Student: An isoleucine in a loop of the target, a PAAR domain-containing protein, meets this nanobody's CDR1, CDR3 and framework all at once.

The target sequence is MSRPYITIGSPTTGGGKVITANRRFLINGKAIACVGDKATCPTHKTVATIIAGDNHMLVMGKAAAQHNSPLSCGCKCIADQSLTVGNN

The starting nanobody is QVQLQESGGGLVQAGGSLRLSCAGSGRTLSDYNVAWFRQAPGKEREFVSSIAVGNGFPVYRDSVKGRFTIARDNAANAVYLQMNSLKPEDTAVYYCAAIDGRTFEMYWGQGTQVTVSS

Predicted complex (target, then binder):
């Protein structure tokens, strides 16, 4: 099952947005987000961290975040890009 | 599916140290992102630290950075959380979770109590 990658600006289930990313790797002109990148979370009133991603797609040693990647606050990243990567 | 057992909790004085262990069975933990969460009475479960697969990029909540260290021991099929300079606000039940890299399902241990007295 393939899932799209997360980029800067991608929404979250908590009503937030991904606010950091790796500008050296772009998908449709937007920087890819990885484990360790940050997202705002209005629901939890915090800045959360992406804690899991595609272990087979490492960008500068960090797994690229995918649709449903968990955030430290309990919310999840939502992909708003149609680029698809296979689930291994 | 992977099964997890936490150990190493206990009662410790402020300023002291504990090392929590998260032992995996049924699957090798090296294939999972592993995270520690904690929950104090009357509070929501909160993220503490995680380690990615392999030689794993670590992530820490800001309040534990510099005091806690997460590490993997693949030979023991375990992940450890070294907790130094403990404070009363670190008192909680600590849970480890294995995060499946394909489904993002989380498999939880049953928790270990950490109590830090002043």

How do they fit together?

Tutor: That is target Ile51, numbering each chain sequentially rather than by an antibody scheme. Binder Phe47 and Ile99 rest against it, and binder Asn33 hydrogen-bonds to its backbone. All structures and binding effects here are computed predictions, not measurements. Each trial mutates the incumbent, the best design so far.

Student: What does p.Val59Ala do to the strength of the complex?

Tutor: It is predicted to weaken it greatly. Binder Val59, in CDR2, lies against Thr49 on a target strand. With alanine, no reliable binding arrangement emerges, perhaps because a lone methyl group cannot reach far enough.

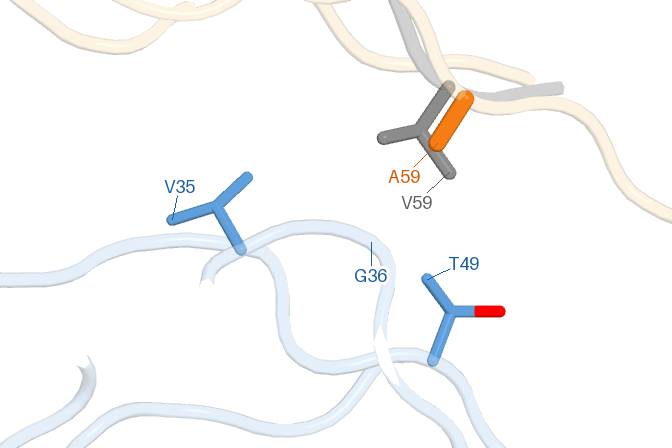
The p.Val59Ala site, with the old side chain gray, the new one orange, and target Val35, Gly36 and Thr49 blue. These views use one predicted model apiece and draw its polar contacts as dashes; the text goes by what most predictions agree on, which may be fewer bonds.

Student: Is p.Ala52Asn a gain-of-affinity mutation?

Tutor: Yes, predicted affinity improves, and this becomes the incumbent. Binder Ala52, in CDR2, has no lasting contact, whereas asparagine hydrogen-bonds to target Asn55. The binder's own Asn55 also gains a hydrogen bond to the target's Gly61 backbone, while binder Val53 leaves target Asn55. The new bonds plausibly outweigh the lost packing.

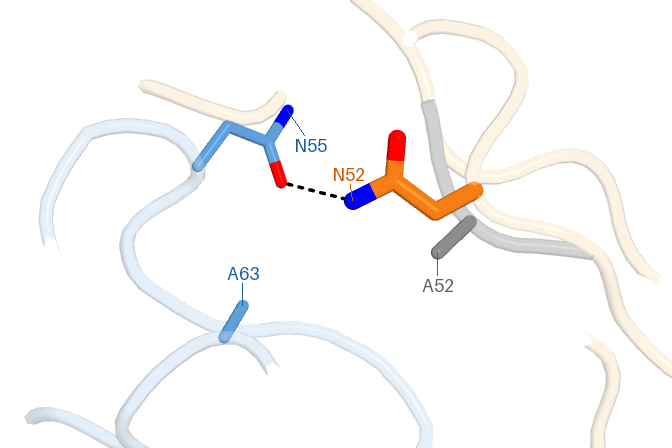
The p.Ala52Asn site with target Asn55 and Ala63.

Student: Does p.Val59Trp lose or gain affinity relative to the incumbent?

Tutor: It loses a great deal of predicted affinity. Valine's fit against target Thr49 gives way to an uncertain complex. Since alanine also fares badly, this spot seems to need a medium-sized side chain.

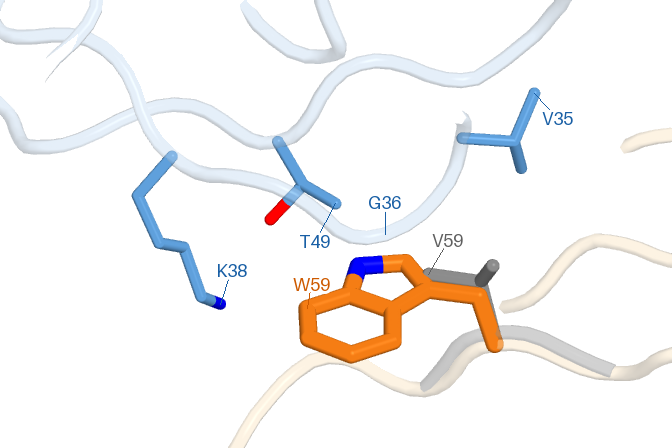
The p.Val59Trp variant laid onto the earlier design's pose, with target Val35, Gly36, Lys38 and Thr49.

Student: What does p.Ile99Leu do to the binder's affinity for the target?

Tutor: It lowers predicted affinity sharply. Binder Ile99, in CDR3, nestles against target Ile51, Ala52 and Pro70, but the leucine variant cannot be placed reliably. Both residues are hydrophobic and equal in size, so where the side chain branches probably matters.

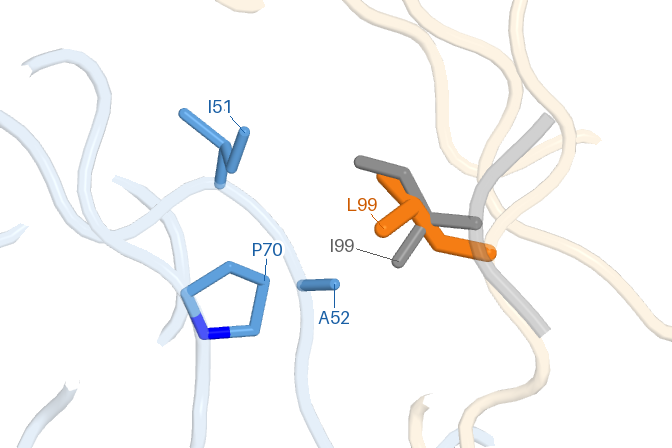
The p.Ile99Leu site with target Ile51, Ala52 and Pro70.

Student: What does p.Asn55Asp do to the complex's strength?

Tutor: It weakens the modelled complex. Binder Asn55, in CDR2, hydrogen-bonds to the target's Gly61 backbone, which aspartate only grazes, probably because it has no amide hydrogen to donate. Binder Asn52 also loses its bond to target Asn55, and binder Val53 settles back against that residue.

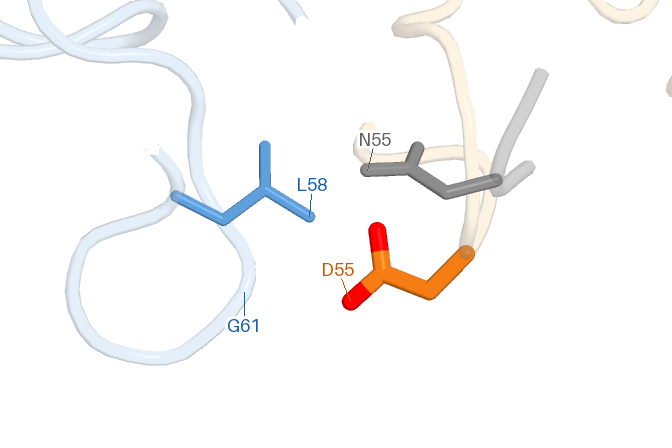
The p.Asn55Asp site with target Leu58 and Gly61.

Student: Is p.Asn52Tyr a gain-of-affinity mutation?

Tutor: No, it greatly reduces expected affinity. It removes the amide that bonds to target Asn55, and no dependable interface remains. The aromatic ring may be too bulky for a space that accommodates alanine or asparagine.

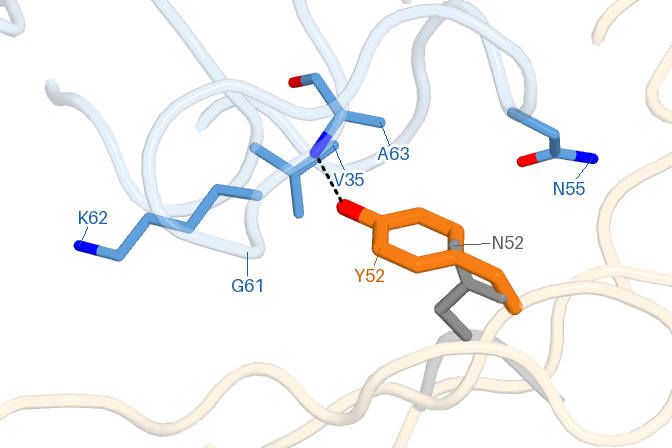
The p.Asn52Tyr site with target Val35, Asn55, Gly61, Lys62 and Ala63.

Student: Does p.Asn33Asp lose or gain affinity?

Tutor: It is predicted to lose heavily. Binder Asn33, in CDR1, bonds to the backbone of target Ile51 and leans on target Ala52. Aspartate leaves the binder's placement unresolved; a negative charge may be costly beside backbone carbonyls and nonpolar side chains.

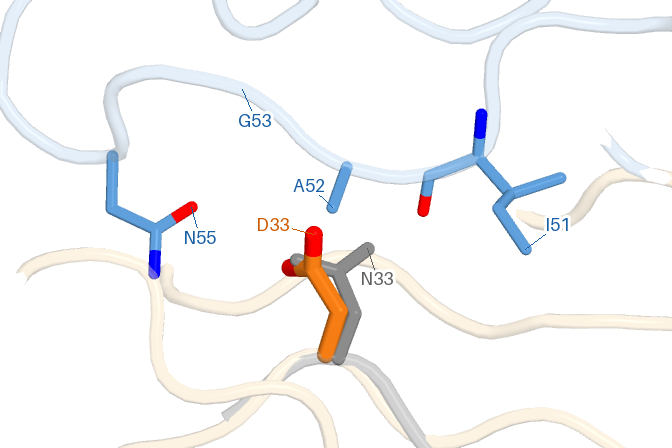
The p.Asn33Asp variant laid onto the earlier design's pose, with target Ile51, Ala52, Gly53 and Asn55.

Student: What does p.Asn55Arg do to affinity?

Tutor: It lowers computed affinity steeply. The binder gives up the asparagine that bonds to target Gly61 and finds no convincing fit. Arginine can donate hydrogen bonds, so alongside the aspartate result, this suggests a need for a short, neutral donor.

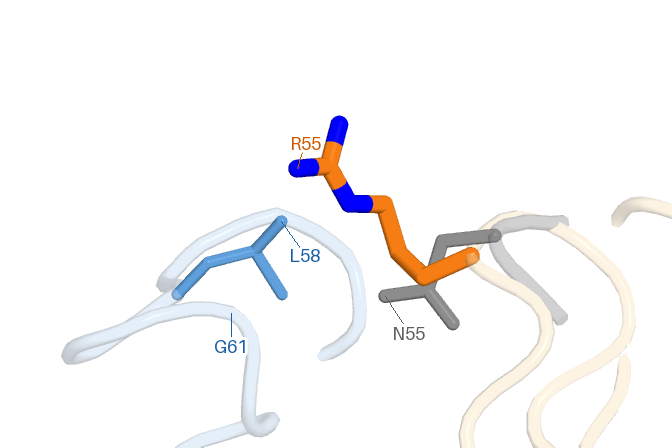
The p.Asn55Arg site with target Leu58 and Gly61.

Student: How does p.Phe57Ile affect the strength of the complex?

Tutor: It weakens it severely in the prediction. Binder Phe57, in CDR2, lies against target Val35 and Lys62, whereas the isoleucine variant has no trustworthy docking position. A flat ring may cover the valine and the lysine's hydrocarbon stem as a smaller, branched group cannot.

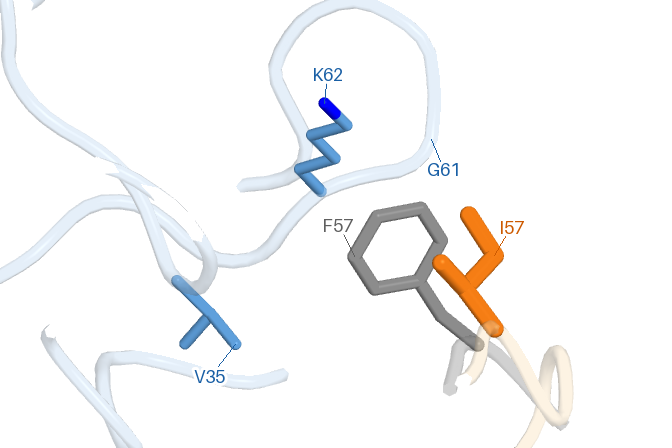
The p.Phe57Ile site with target Val35, Gly61 and Lys62.

Student: Does p.Phe57Lys bring a gain in affinity?

Tutor: No, predicted affinity falls far, and the binding geometry is again uncertain. Lysine removes the ring from target Val35 and may also repel target Lys62, though isoleucine's result suggests that losing the ring is damaging enough.

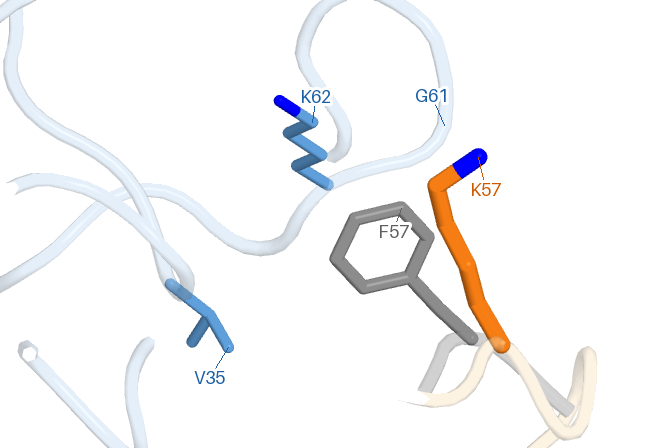
The p.Phe57Lys site with target Val35, Gly61 and Lys62.

Student: Does p.Ile99Glu lose or gain against the incumbent?

Tutor: It loses much of its modelled affinity, with no well-defined complex. Isoleucine's partners, target Ile51, Ala52 and Pro70, offer a carboxylate little to replace water. Given the leucine result, this patch seems to select for both shape and nonpolar character.

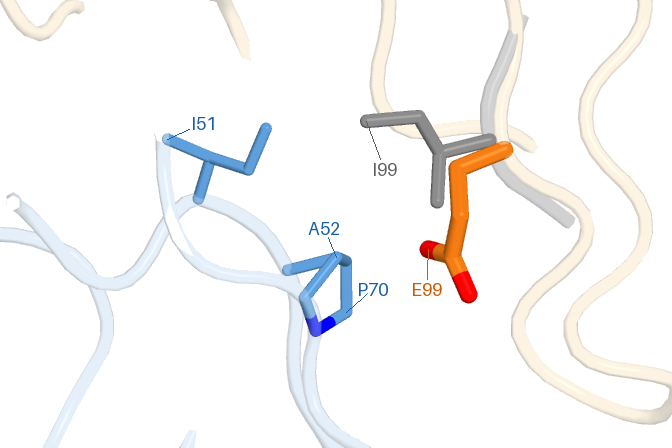
The p.Ile99Glu variant laid onto the earlier design's pose, with target Ile51, Ala52 and Pro70.

Student: What does p.Asn33Thr do to affinity for the target?

Tutor: It raises predicted affinity, giving a new incumbent. Threonine gives up asparagine's backbone hydrogen bond and only brushes target Ile51 and Ala52, so the contacts don't explain the gain. A compact, neutral residue may simply suit this spot better than asparagine or aspartate.

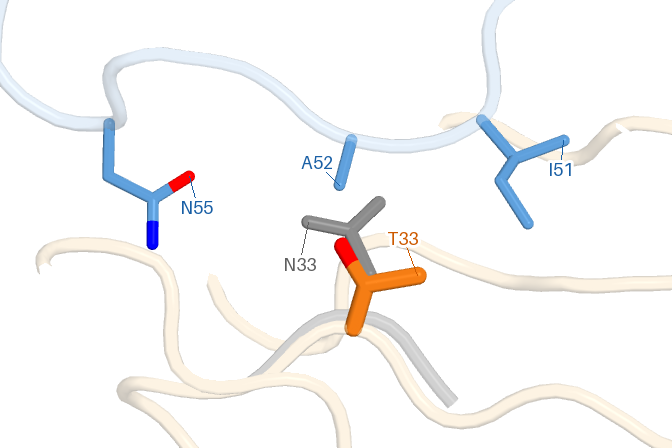
The p.Asn33Thr site with target Ile51, Ala52 and Asn55.

Student: What does p.Phe104Tyr do to the complex's strength?

Tutor: Nothing notable is predicted, so the incumbent stays. Binder Phe104, in CDR3, sits among target Arg3, Ala52, Gly53, Gln66, Asn68, Ser69 and Pro70. Tyrosine keeps those contacts and adds a hydrogen bond to Gln66, which may merely repay the cost of stripping water from its hydroxyl.

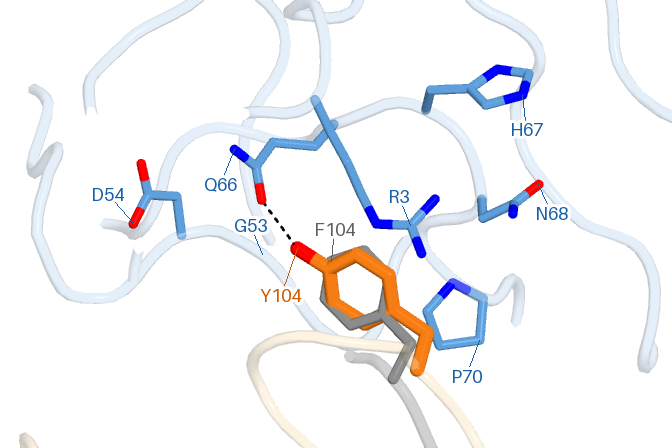
The p.Phe104Tyr site with target residues including Arg3, Gly53, Gln66, Asn68 and Pro70.

Student: Is p.Thr103His a gain-of-affinity mutation?

Tutor: No, computed affinity is essentially unchanged, and threonine stays. Binder Thr103, in CDR3, hydrogen-bonds through its backbone to target Arg3. Histidine makes no persistent contact, and binder Phe104 also parts from Arg3, suggesting that these contacts contribute little.

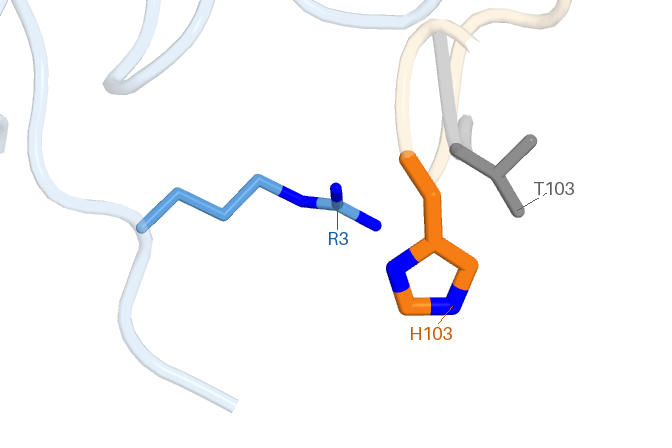
The p.Thr103His site with target Arg3.

Student: Does p.Gly101Arg lose or gain affinity?

Tutor: It loses predicted affinity by a wide margin. Binder Gly101, in CDR3, skims target Gly53, Asp54 and Asn55, while arginine presses against that Asn55 and hydrogen-bonds to it. Those added contacts don't account for the loss; accommodating a long, charged side chain may cost more than they return.

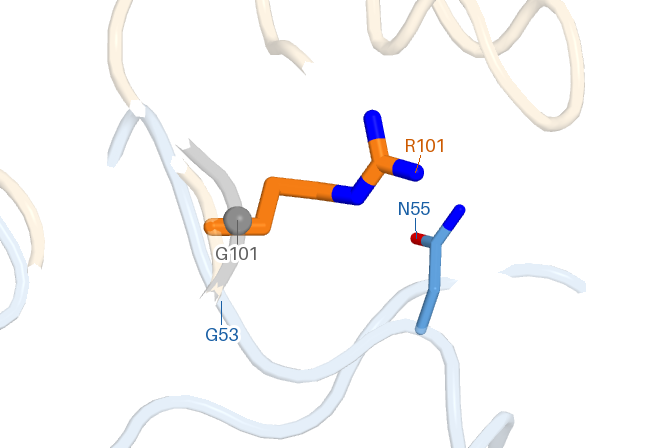
The p.Gly101Arg site with target Gly53 and Asn55.

Student: What does p.Thr103Leu do to affinity?

Tutor: Nothing meaningful; expected affinity holds steady, and the incumbent remains. The backbone bond to target Arg3 dwindles to a glancing contact. As with histidine, the position appears tolerant.

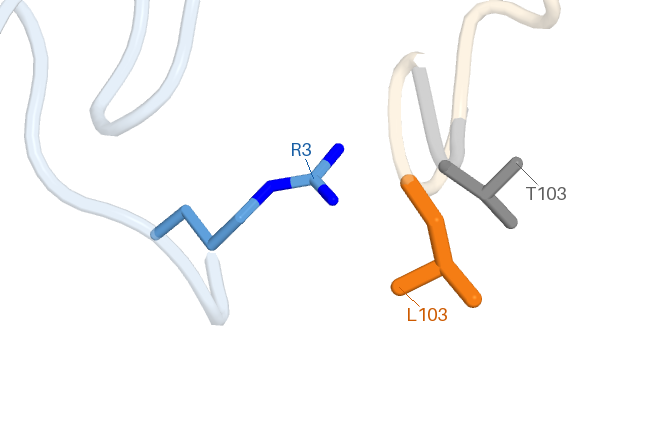
The p.Thr103Leu site with target Arg3.

Student: What does p.Gly101Asn do to the strength of the complex?

Tutor: It strengthens the modelled complex and is carried forward. Where glycine hardly reaches the target, asparagine rests against target Asn55. A short, neutral amide plausibly fills the space without arginine's bulk or charge.

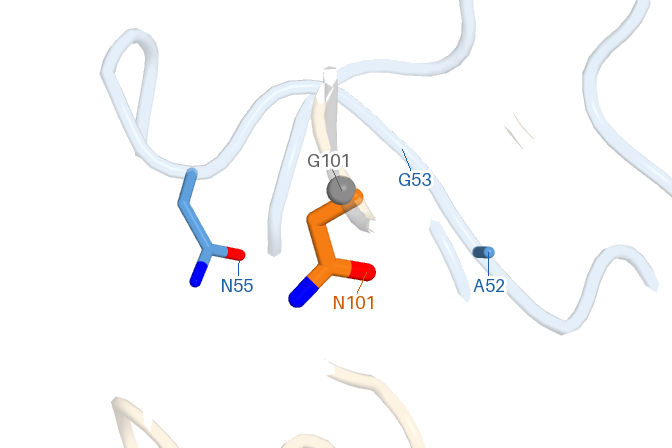
The p.Gly101Asn site with target Ala52, Gly53 and Asn55.

Student: Is p.Ser50Thr a gain-of-affinity mutation?

Tutor: No, it reduces predicted affinity. Binder Ser50, in CDR2, lightly touches target Ile51, and threonine makes fuller contact. That alone doesn't explain a loss, though the extra methyl may crowd a residue already flanked by binder Phe47 and Ile99.

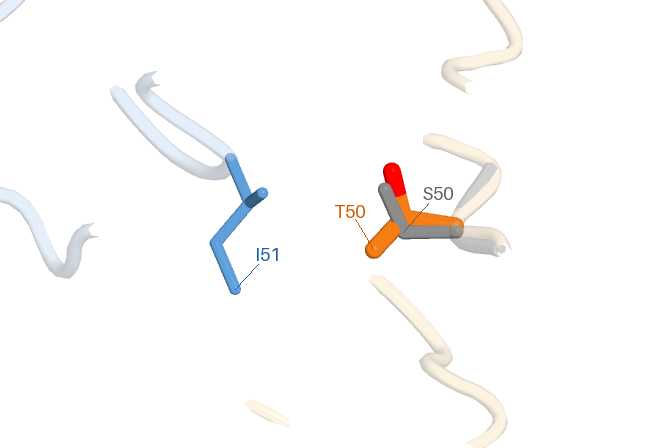
The p.Ser50Thr site with target Ile51.

Student: Which design comes out best overall?

Tutor: The one carrying p.Asn33Thr + p.Ala52Asn + p.Gly101Asn. It is predicted to bind far better than the start, with a confidently modelled interface.

Its sequence is QVQLQESGGGLVQAGGSLRLSCAGSGRTLSDYTVAWFRQAPGKEREFVSSINVGNGFPVYRDSVKGRFTIARDNAANAVYLQMNSLKPEDTAVYYCAAIDNRTFEMYWGQGTQVTVSS

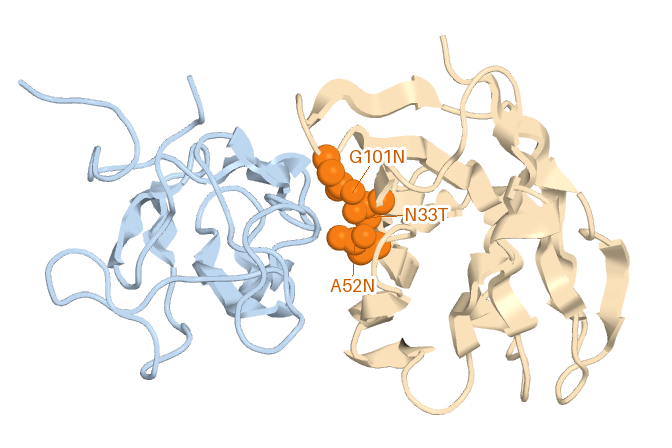
The whole final complex, with the target pale blue, the binder pale orange and the side chains that differ from the start as orange spheres.

Student: So what does this target want from a binder?

Tutor: The predictions favor closely fitted nonpolar side chains: binder Ile99 on target Ile51 and Pro70, binder Phe57 on target Val35 and Lys62, and binder Val59 on target Thr49. Either phenylalanine or tyrosine serves at binder position 104, beside target Gln66 and Pro70. Framework Phe47 covers target Ile51 and Ser72, and framework Lys65 sits near the like-charged target Lys38, but neither is tested.

Around that core, they favor small, neutral polar residues on the binder: Asn52 and Asn101 facing target Asn55, asparagine at binder position 55, Thr33 and Ser50. Position 103 seems permissive. They disfavor charge at binder positions 33, 55, 57, 99 and 101, an aromatic ring at 52, extra bulk at 50, and reshaping 57, 59 or 99, even as subtly as isoleucine to leucine.